The antibody in this series covers a patch of strands and adjoining loops on a fibronectin type-III domain-containing protein from Streptomyces. The patch mixes exposed nonpolar side chains with charged groups and open stretches of backbone.

Target sequence: MGSGVRTLRIAAVSAGLALTLGATAAPATAHTQRSTATTPARTAAAPAPTGLAYTYDAAGQTVTVTWNPQDPADTLTRNYRPGLCGPTPQDPCFIAPHVILGTSYSFKKAPGTAPAYIKIYAETATHTLTGSQTLTVTV

Starting antibody Fv: VH: QVQLQQWGAGLLKPSETLSLTCAVYGGSVSNHFSSWIRQPPGKGLEWIGEIYDSVNTAYNPSLKSRVTMSVDTSKNQFSLKVSSVTAADTAVYFCARRNRSNDAMDVWGKGTTVTVSS VL: QSVLTQPPSASGTPGQRVSISCSGSSSNIGAWPVWWYQQLPGTAPKLLIFDNNQRPSGVPDRFSGSKSGTSASLAISGLRSEDEADYYCAAFDLDRMGIVFGTGTKVTVL

Predicted complex (target, then binder):
Amino acid sequence: MGSGVRTLRIAAVSAGLALTLGATAAPATAHTQRSTATTPARTAAAPAPTGLAYTYDAAGQTVTVTWNPQDPADTLTRNYRPGLCGPTPQDPCFIAPHVILGTSYSFKKAPGTAPAYIKIYAETATHTLTGSQTLTVTV
Amino acid sequence: QVQLQQWGAGLLKPSETLSLTCAVYGGSVSNHFSSWIRQPPGKGLEWIGEIYDSVNTAYNPSLKSRVTMSVDTSKNQFSLKVSSVTAADTAVYFCARRNRSNDAMDVWGKGTTVTVSS
Amino acid sequence: QSVLTQPPSASGTPGQRVSISCSGSSSNIGAWPVWWYQQLPGTAPKLLIFDNNQRPSGVPDRFSGSKSGTSASLAISGLRSEDEADYYCAAFDLDRMGIVFGTGTKVTVL
Repeated sequence: MGSGVRTLRIAAVSAGLALTLGATAAPATAHTQRSTATTPARTAAAPAPTGLAYTYDAAGQTVTVTWNPQDPADTLTRNYRPGLCGPTPQDPCFIAPHVILGTSYSFKKAPGTAPAYIKIYAETATHTLTGSQTLTVTV
Repeated sequence: QVQLQQWGAGLLKPSETLSLTCAVYGGSVSNHFSSWIRQPPGKGLEWIGEIYDSVNTAYNPSLKSRVTMSVDTSKNQFSLKVSSVTAADTAVYFCARRNRSNDAMDVWGKGTTVTVSS
Repeated sequence: QSVLTQPPSASGTPGQRVSISCSGSSSNIGAWPVWWYQQLPGTAPKLLIFDNNQRPSGVPDRFSGSKSGTSASLAISGLRSEDEADYYCAAFDLDRMGIVFGTGTKVTVL
């Protein structure tokens, strides 16, 4: 069992820098509270895709899912991925290995088969995924 | 570079639960697809499943009723359990990580041999 | 169970070209990208090809992949003794909602 990996060699000093000084009274430190490291990375999630809808081409037996364009204020979304959930809408979803750069996704579905449950996930540059509401597709 | 290190009990009796753990080094288990694959002696690869988080999982349908995967972000590890094992579960078990840019399993553990006595 | 079928073996002499087929269906190869993995004896699999025909950094260009319809193919040109290994295709399968591996092909270098 080799859990002894420590990533302890940082050249960041300062240890303290730490700043040293201030007593941080902190305890609070004060810092520190802070800290910039307020784990801002966790607030970097993309907004969930909205406006999911679908159409069906019976001749090709093709469902096309669409969703709203990326909001211009959304600087985090880099692409989308489809999620295939089921057999009930509350079951876990498999996030398919398919990167979508636009706002539509198509798949084959024979009429009369059980509903498909689809989510669309927005993905950031750090690969954080934010899923939409579940779309139920019945054809 | 990300590396995976795996371990777990290698010899089991029928009806016991197989339990394997995979630790991630040089990266985070969070926001990644973590997979398990097995290979019976002299046979091919069989995908067991993958987990992203507790609500985004997928399991091979032939194994689904007996398989549970989990992620422990505090230890940077992910795990596999297979309940009610039989001799058919004898295999080398690999953990792997699916690359988010090309969706391939490009980082693999070295494998853990699991033998279920007959 | 694997739904992607490969020949069980293939062989060639050094310098020759060997091709390995992978036969699937519309629920997998027909709709989804194909991966290829190399497994040297006694080791874990290693990624050779992703997205049907792309090579990761470090994989020589004598390995090439292609896909047509519901079938895929891996070709090894300029065969070398170090290419002796098992080769697996893989793809997502919609009906199984998961990844499937091919049956595997043992390549022997004569």

Numbering runs sequentially along each chain. Every structure, and every gain, loss or tie described here, is a computed estimate rather than a measurement. Each candidate is made from the best design so far and ranked against it.

## Candidate 1

Problem. What happens on changing light-chain Trp32 to Glu in CDR-L1?

Solution. The candidate is predicted to bind about as well as the start. Tryptophan lies against target Ala96, His98 and Tyr105, whereas glutamate only grazes His98. Light-chain Leu94 also leaves target Leu84, and heavy-chain Arg100 trades a hydrogen bond to the backbone of target Thr126 for a salt bridge with Glu123, coming near the like-charged Arg81. The gains and losses may cancel, and the edit is not kept.

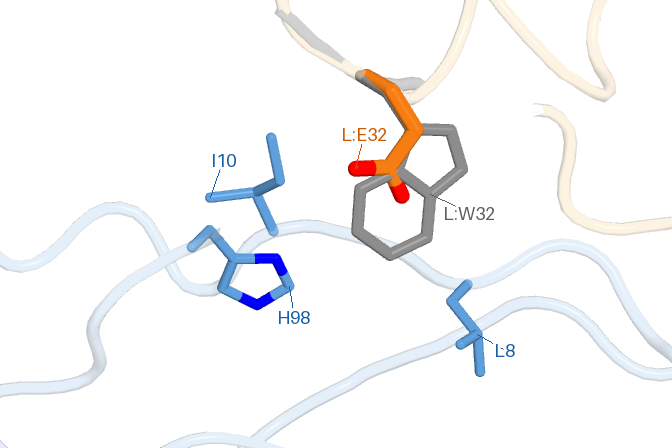
Light-chain Trp32 to Glu near target Leu8, Ile10 and His98, with the earlier binder laid onto the new pose, the old side chain gray, the new one orange and target residues blue. These views use one predicted model apiece and draw its polar contacts as dashes; the text counts only contacts that most of the models share.

## Candidate 2

Problem. Does changing heavy-chain Ser101 to Gly in CDR-H3 matter?

Solution. The edit is expected to be neutral. Neither residue holds a lasting contact with the target, so removing the hydroxyl side chain apparently costs little. The start remains the best design so far.

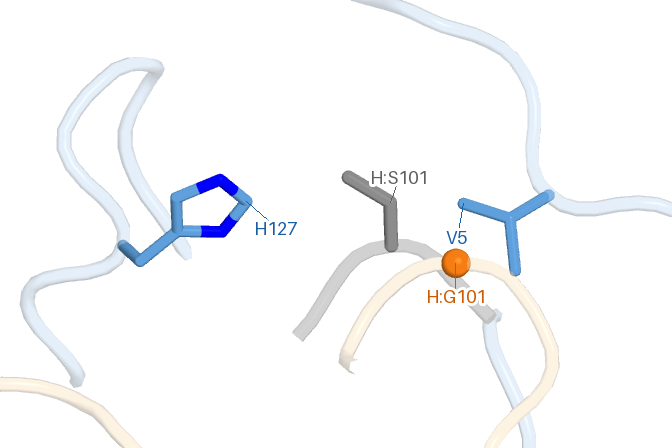
Heavy-chain Ser101 to Gly, with target Val5 and His127.

## Candidate 3

Problem. How does light-chain Met97 to Glu, in CDR-L3, fare?

Solution. This candidate is predicted to bind worse. Methionine rests on target Leu84 and Cys85, but with glutamate the antibody cannot be placed reliably. A carboxylate probably suits this nonpolar spot poorly, since it would shed water with no opposite charge to meet it. Methionine stays.

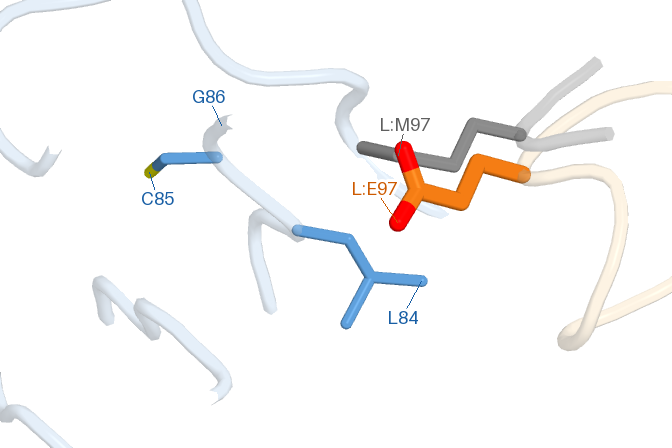
Light-chain Met97 to Glu, with target Leu84, Cys85 and Gly86.

## Candidate 4

Problem. What is the effect of heavy-chain Ser101 to Asp?

Solution. It is expected to help. Where serine has no stable contact, aspartate brushes target His127. Neighbouring heavy-chain Arg100 gains a salt bridge with target Glu123 and moves a hydrogen bond from the backbone of Thr126 to that of His127, while approaching the positive Arg81.

Aspartate may help position the arginine, but much of this rearrangement also appears in the neutral first candidate, so the contacts do not fully explain the gain. Heavy-chain Asp101 is carried forward.

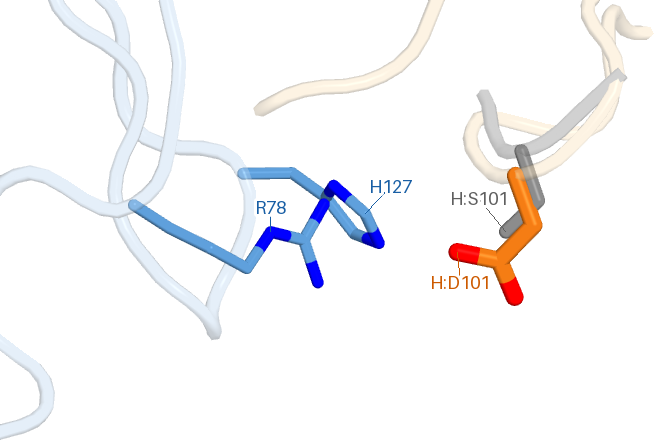
Heavy-chain Ser101 to Asp, with target Arg78 and His127.

## Candidate 5

Problem. In CDR-H1, what follows from changing heavy-chain Asn31 to Tyr?

Solution. The edit is expected to hurt. Asparagine fits against target His127 and Thr128 and hydrogen-bonds to the threonine. The tyrosine variant has no trustworthy pose, which suggests that a long aromatic side chain cannot reproduce the close polar fit of a small amide. Asparagine is retained.

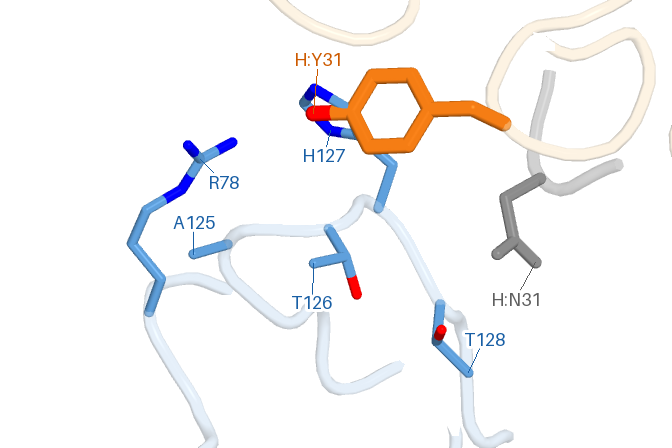
Heavy-chain Asn31 to Tyr, laid onto the earlier pose beside target Thr126, His127 and Thr128.

## Candidate 6

Problem. How does the design respond to heavy-chain Asp103 to Phe in CDR-H3?

Solution. It is predicted to bind better. Aspartate forms a salt bridge with target Arg81 and touches Pro97. Phenylalanine gives up the bridge and covers Pro97 and His98, whose rings plausibly make good partners for an aromatic face.

The antibody also shifts. Heavy-chain Lys64 gains a salt bridge with target Asp91, and heavy-chain Asn31 and Arg100 gain hydrogen bonds to the target's Thr126 backbone and His127, respectively. Heavy-chain Val55 and Thr57 lose their backbone pairing with target Cys93, and heavy-chain Tyr52 loses a bond to the backbone of target Leu129. The benefit may reflect this whole exchange, and heavy-chain Phe103 joins the best design so far.

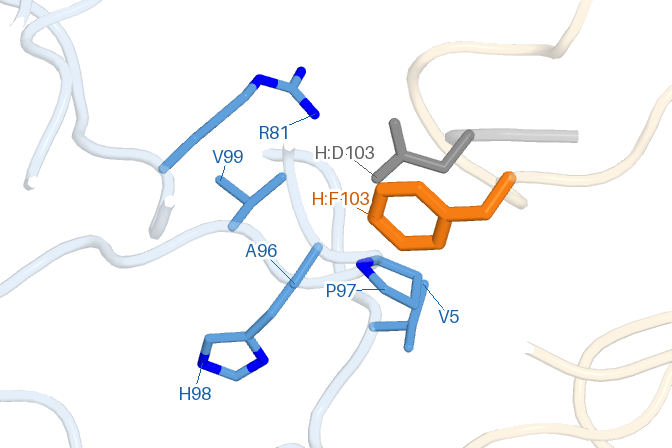
Heavy-chain Asp103 to Phe, with target Arg81, Ala96, Pro97 and His98.

## Candidate 7

Problem. What does light-chain Ile99 to Leu do in CDR-L3?

Solution. Predicted binding is essentially unchanged. Both isomers contact target Phe94, and heavy-chain Arg98 now meets that ring too. In this setting either aliphatic shape seems adequate, and isoleucine stays.

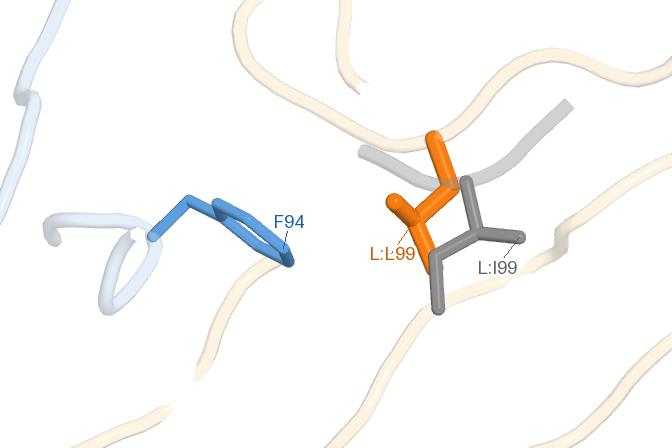
Light-chain Ile99 to Leu, with target Phe94.

## Candidate 8

Problem. What comes of changing heavy-chain Arg98 to Trp in CDR-H3?

Solution. The candidate is predicted to bind much worse. Arginine donates a hydrogen bond to the backbone of target Ile95, while tryptophan leaves the antibody's position uncertain. A rigid indole probably cannot reach the carbonyl as the long, flexible arginine does. The edit is dropped.

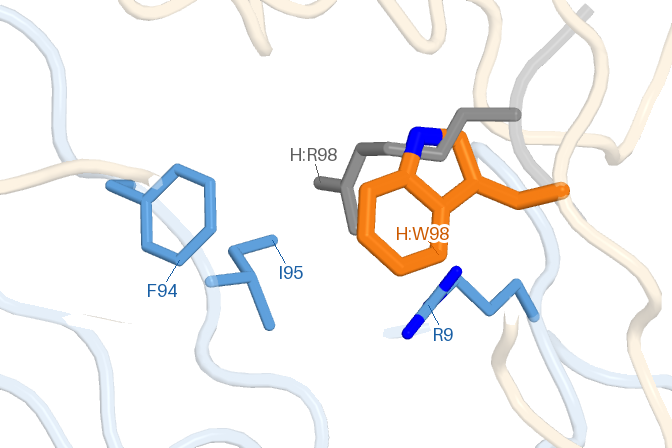
Heavy-chain Arg98 to Trp, with target Arg9, Phe94 and Ile95.

## Candidate 9

Problem. How does heavy-chain Ala58 to Trp, in CDR-H2, compare with the best design so far?

Solution. It is expected to hurt badly. Alanine's methyl group sits against target Phe94, as do heavy-chain Trp47 and Glu50. No dependable pose emerges with tryptophan, most likely because this crowded corner has no room for it. Alanine remains.

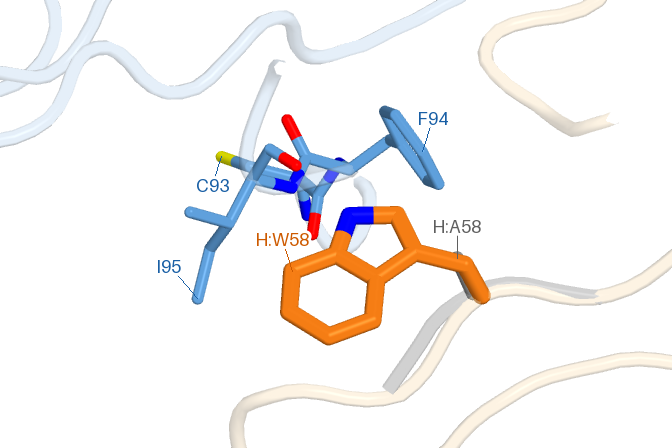
Heavy-chain Ala58 to Trp, laid onto the earlier pose beside target Cys93, Phe94 and Ile95.

## Candidate 10

Problem. What if the edit is heavy-chain Arg98 to Glu?

Solution. This variant is predicted to bind far worse and is set aside. Its placement is unresolved, but a charged glutamate cannot donate the hydrogen bond that arginine gives to the backbone of target Ile95. Since tryptophan also fares poorly, losing arginine's reach and donor group is a likelier common cause than charge reversal alone.

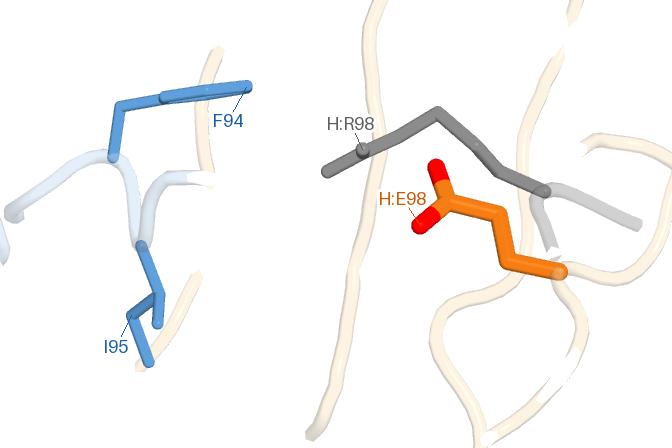
Heavy-chain Arg98 to Glu, with target Phe94 and Ile95.

## Candidate 11

Problem. What results from heavy-chain Asn31 to Leu?

Solution. The edit is expected to hurt greatly. Asparagine now hydrogen-bonds to target Thr128 and the backbone of Thr126 while touching His127. Leucine is similar in size but has no polar tip, and it yields no reliable pose. Together with the tyrosine result, this suggests a need for both compactness and hydrogen bonding, so asparagine stays.

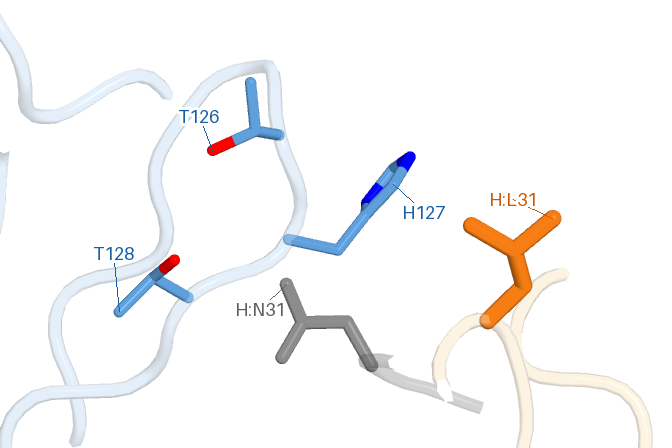
Heavy-chain Asn31 to Leu, with target Thr126, His127 and Thr128.

## Candidate 12

Problem. Where does heavy-chain Phe103 to Leu rank?

Solution. It is predicted to bind much worse. Leucine keeps the contact with target Pro97 but not the one with His98. The pose moves, and light-chain Phe92 loses target Pro97, although heavy-chain Arg98 gains target Phe94. Nonpolar character alone seems insufficient without the breadth of the ring. Phenylalanine is retained.

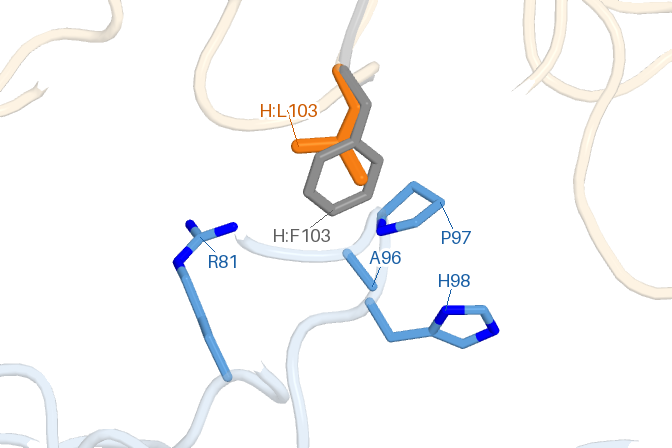
Heavy-chain Phe103 to Leu, with the earlier binder laid onto the new pose near target Arg81, Pro97 and His98.

## Candidate 13

Problem. What happens with light-chain Met97 to Ile?

Solution. The candidate is predicted to bind much better. Methionine touches target Leu84 and Cys85, whereas isoleucine settles over Cys85 and Gly86. As the antibody repositions, heavy-chain Arg98 and Phe103 close onto target Phe94, and heavy-chain Arg100 lies against target Arg81 while losing a hydrogen bond to His127. Light-chain Trp32 lets go of target Ala96 and Pro97.

Unlike glutamate, isoleucine keeps the site nonpolar, and its shorter, branched shape may permit closer seating around target Phe94. This becomes the best design so far.

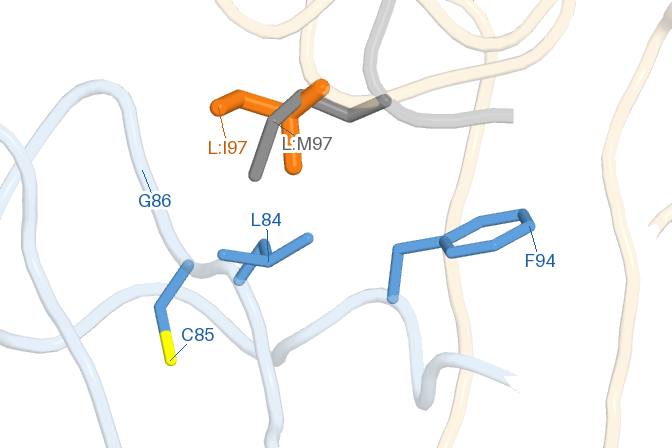
Light-chain Met97 to Ile, with target Leu84, Cys85, Gly86 and Phe94.

## Candidate 14

Problem. With light-chain Ile97 in place, what does light-chain Ile99 to Leu do?

Solution. Here it is expected to hurt severely. Leucine still touches target Phe94, but the pose changes. Heavy-chain Phe103 loses target Phe94, and heavy-chain Arg100 no longer rests against target Arg81. Light-chain Trp32 returns to target Ala96 and Pro97, and light-chain Ile97 meets target Leu84.

Much of the preceding rearrangement is thus undone, which may explain why an edit that is neutral in one background is costly in another. It is not kept.

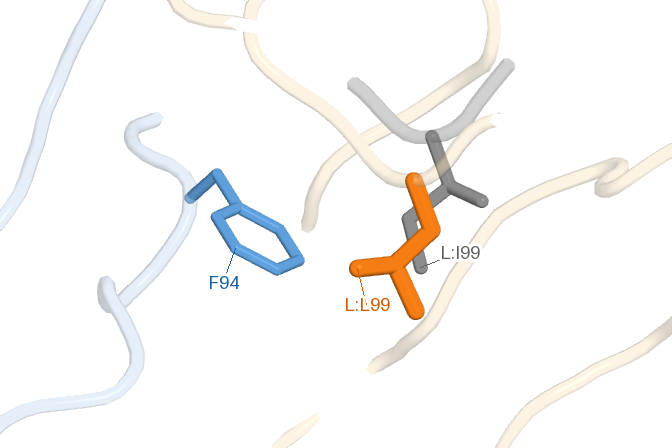
Light-chain Ile99 to Leu, shown beside target Phe94.

## Candidate 15

Problem. How does heavy-chain Phe33 to Met in CDR-H1 turn out?

Solution. The variant is predicted to bind far worse. Both side chains contact target Ile95. With methionine, however, heavy-chain Phe103 parts from target Phe94, and the side chain of heavy-chain Arg100 draws away from target Arg81, losing packing along with a possible repulsion. The rigid ring may brace CDR-H3 in a way a flexible chain cannot. Phenylalanine stays.

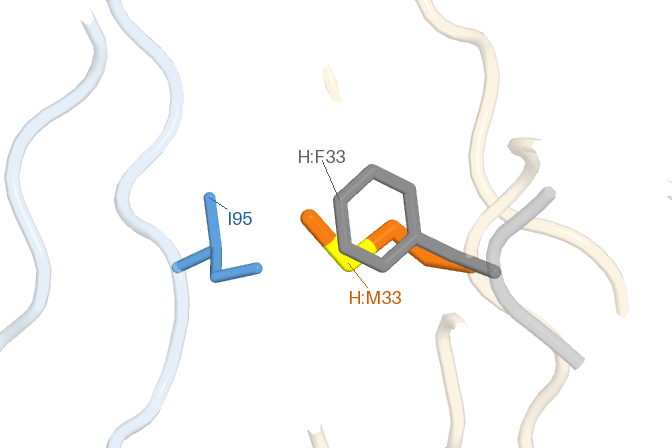
Heavy-chain Phe33 to Met, with target Ile95.

## Candidate 16

Problem. What is the outcome of heavy-chain Arg98 to Phe?

Solution. The edit is expected to hurt a great deal and is rejected. Arginine both leans on target Phe94 and bonds to the backbone of Ile95, while the phenylalanine variant cannot be positioned with confidence. A phenyl ring offers packing but no donor. As with tryptophan and glutamate, the likely problem is the loss of a well-placed hydrogen bond.

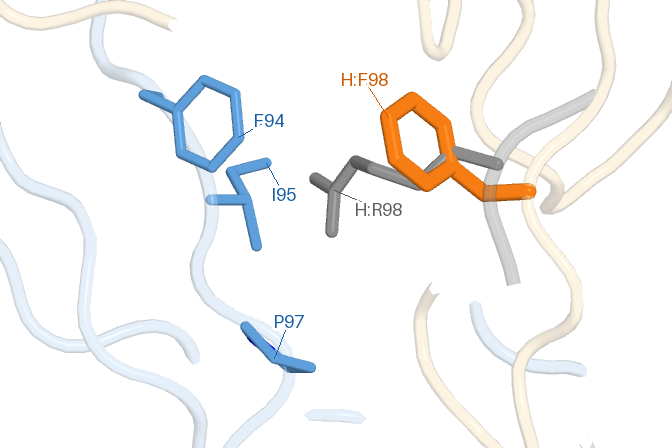
Heavy-chain Arg98 to Phe, laid onto the earlier pose beside target Phe94, Ile95 and Pro97.

## What the predictions favor

Candidate 13 ranks highest and is predicted to bind much better than the start, with a confidently modelled interface. It carries heavy-chain Ser101 to Asp, heavy-chain Asp103 to Phe and light-chain Met97 to Ile.

Final sequence: VH: QVQLQQWGAGLLKPSETLSLTCAVYGGSVSNHFSSWIRQPPGKGLEWIGEIYDSVNTAYNPSLKSRVTMSVDTSKNQFSLKVSSVTAADTAVYFCARRNRDNFAMDVWGKGTTVTVSS VL: QSVLTQPPSASGTPGQRVSISCSGSSSNIGAWPVWWYQQLPGTAPKLLIFDNNQRPSGVPDRFSGSKSGTSASLAISGLRSEDEADYYCAAFDLDRIGIVFGTGTKVTVL

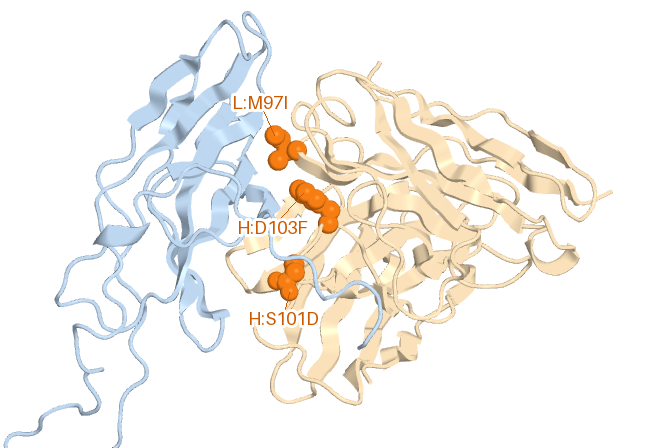
The whole final complex, with the target pale blue, the binder pale orange and side chains that differ from the start as orange spheres.

The predictions favor a close fit around target Phe94 and Ile95. Heavy-chain Trp47, Glu50, Ala58, Arg98 and Phe103 surround the target's phenyl ring together with light-chain Phe92 and Ile99. On the heavy chain, the preferred side chains are a small one at 58, aromatic rings at 33 and 103, and arginine at 98 to reach the target backbone. Near target His127, they are a compact amide at heavy-chain 31 and aspartate at 101, alongside Arg100. On the light chain, isoleucine is favored at 97 and, once that is present, at 99.

The changes to avoid are bulk at heavy-chain 58, aromatic or acidic replacements at 98, tyrosine or leucine at 31, loss of the ring at 33 or 103, and a negative charge at light-chain 97. Even a conservative swap needs checking in its own background, because its predicted effect can depend on how the rest of the antibody sits.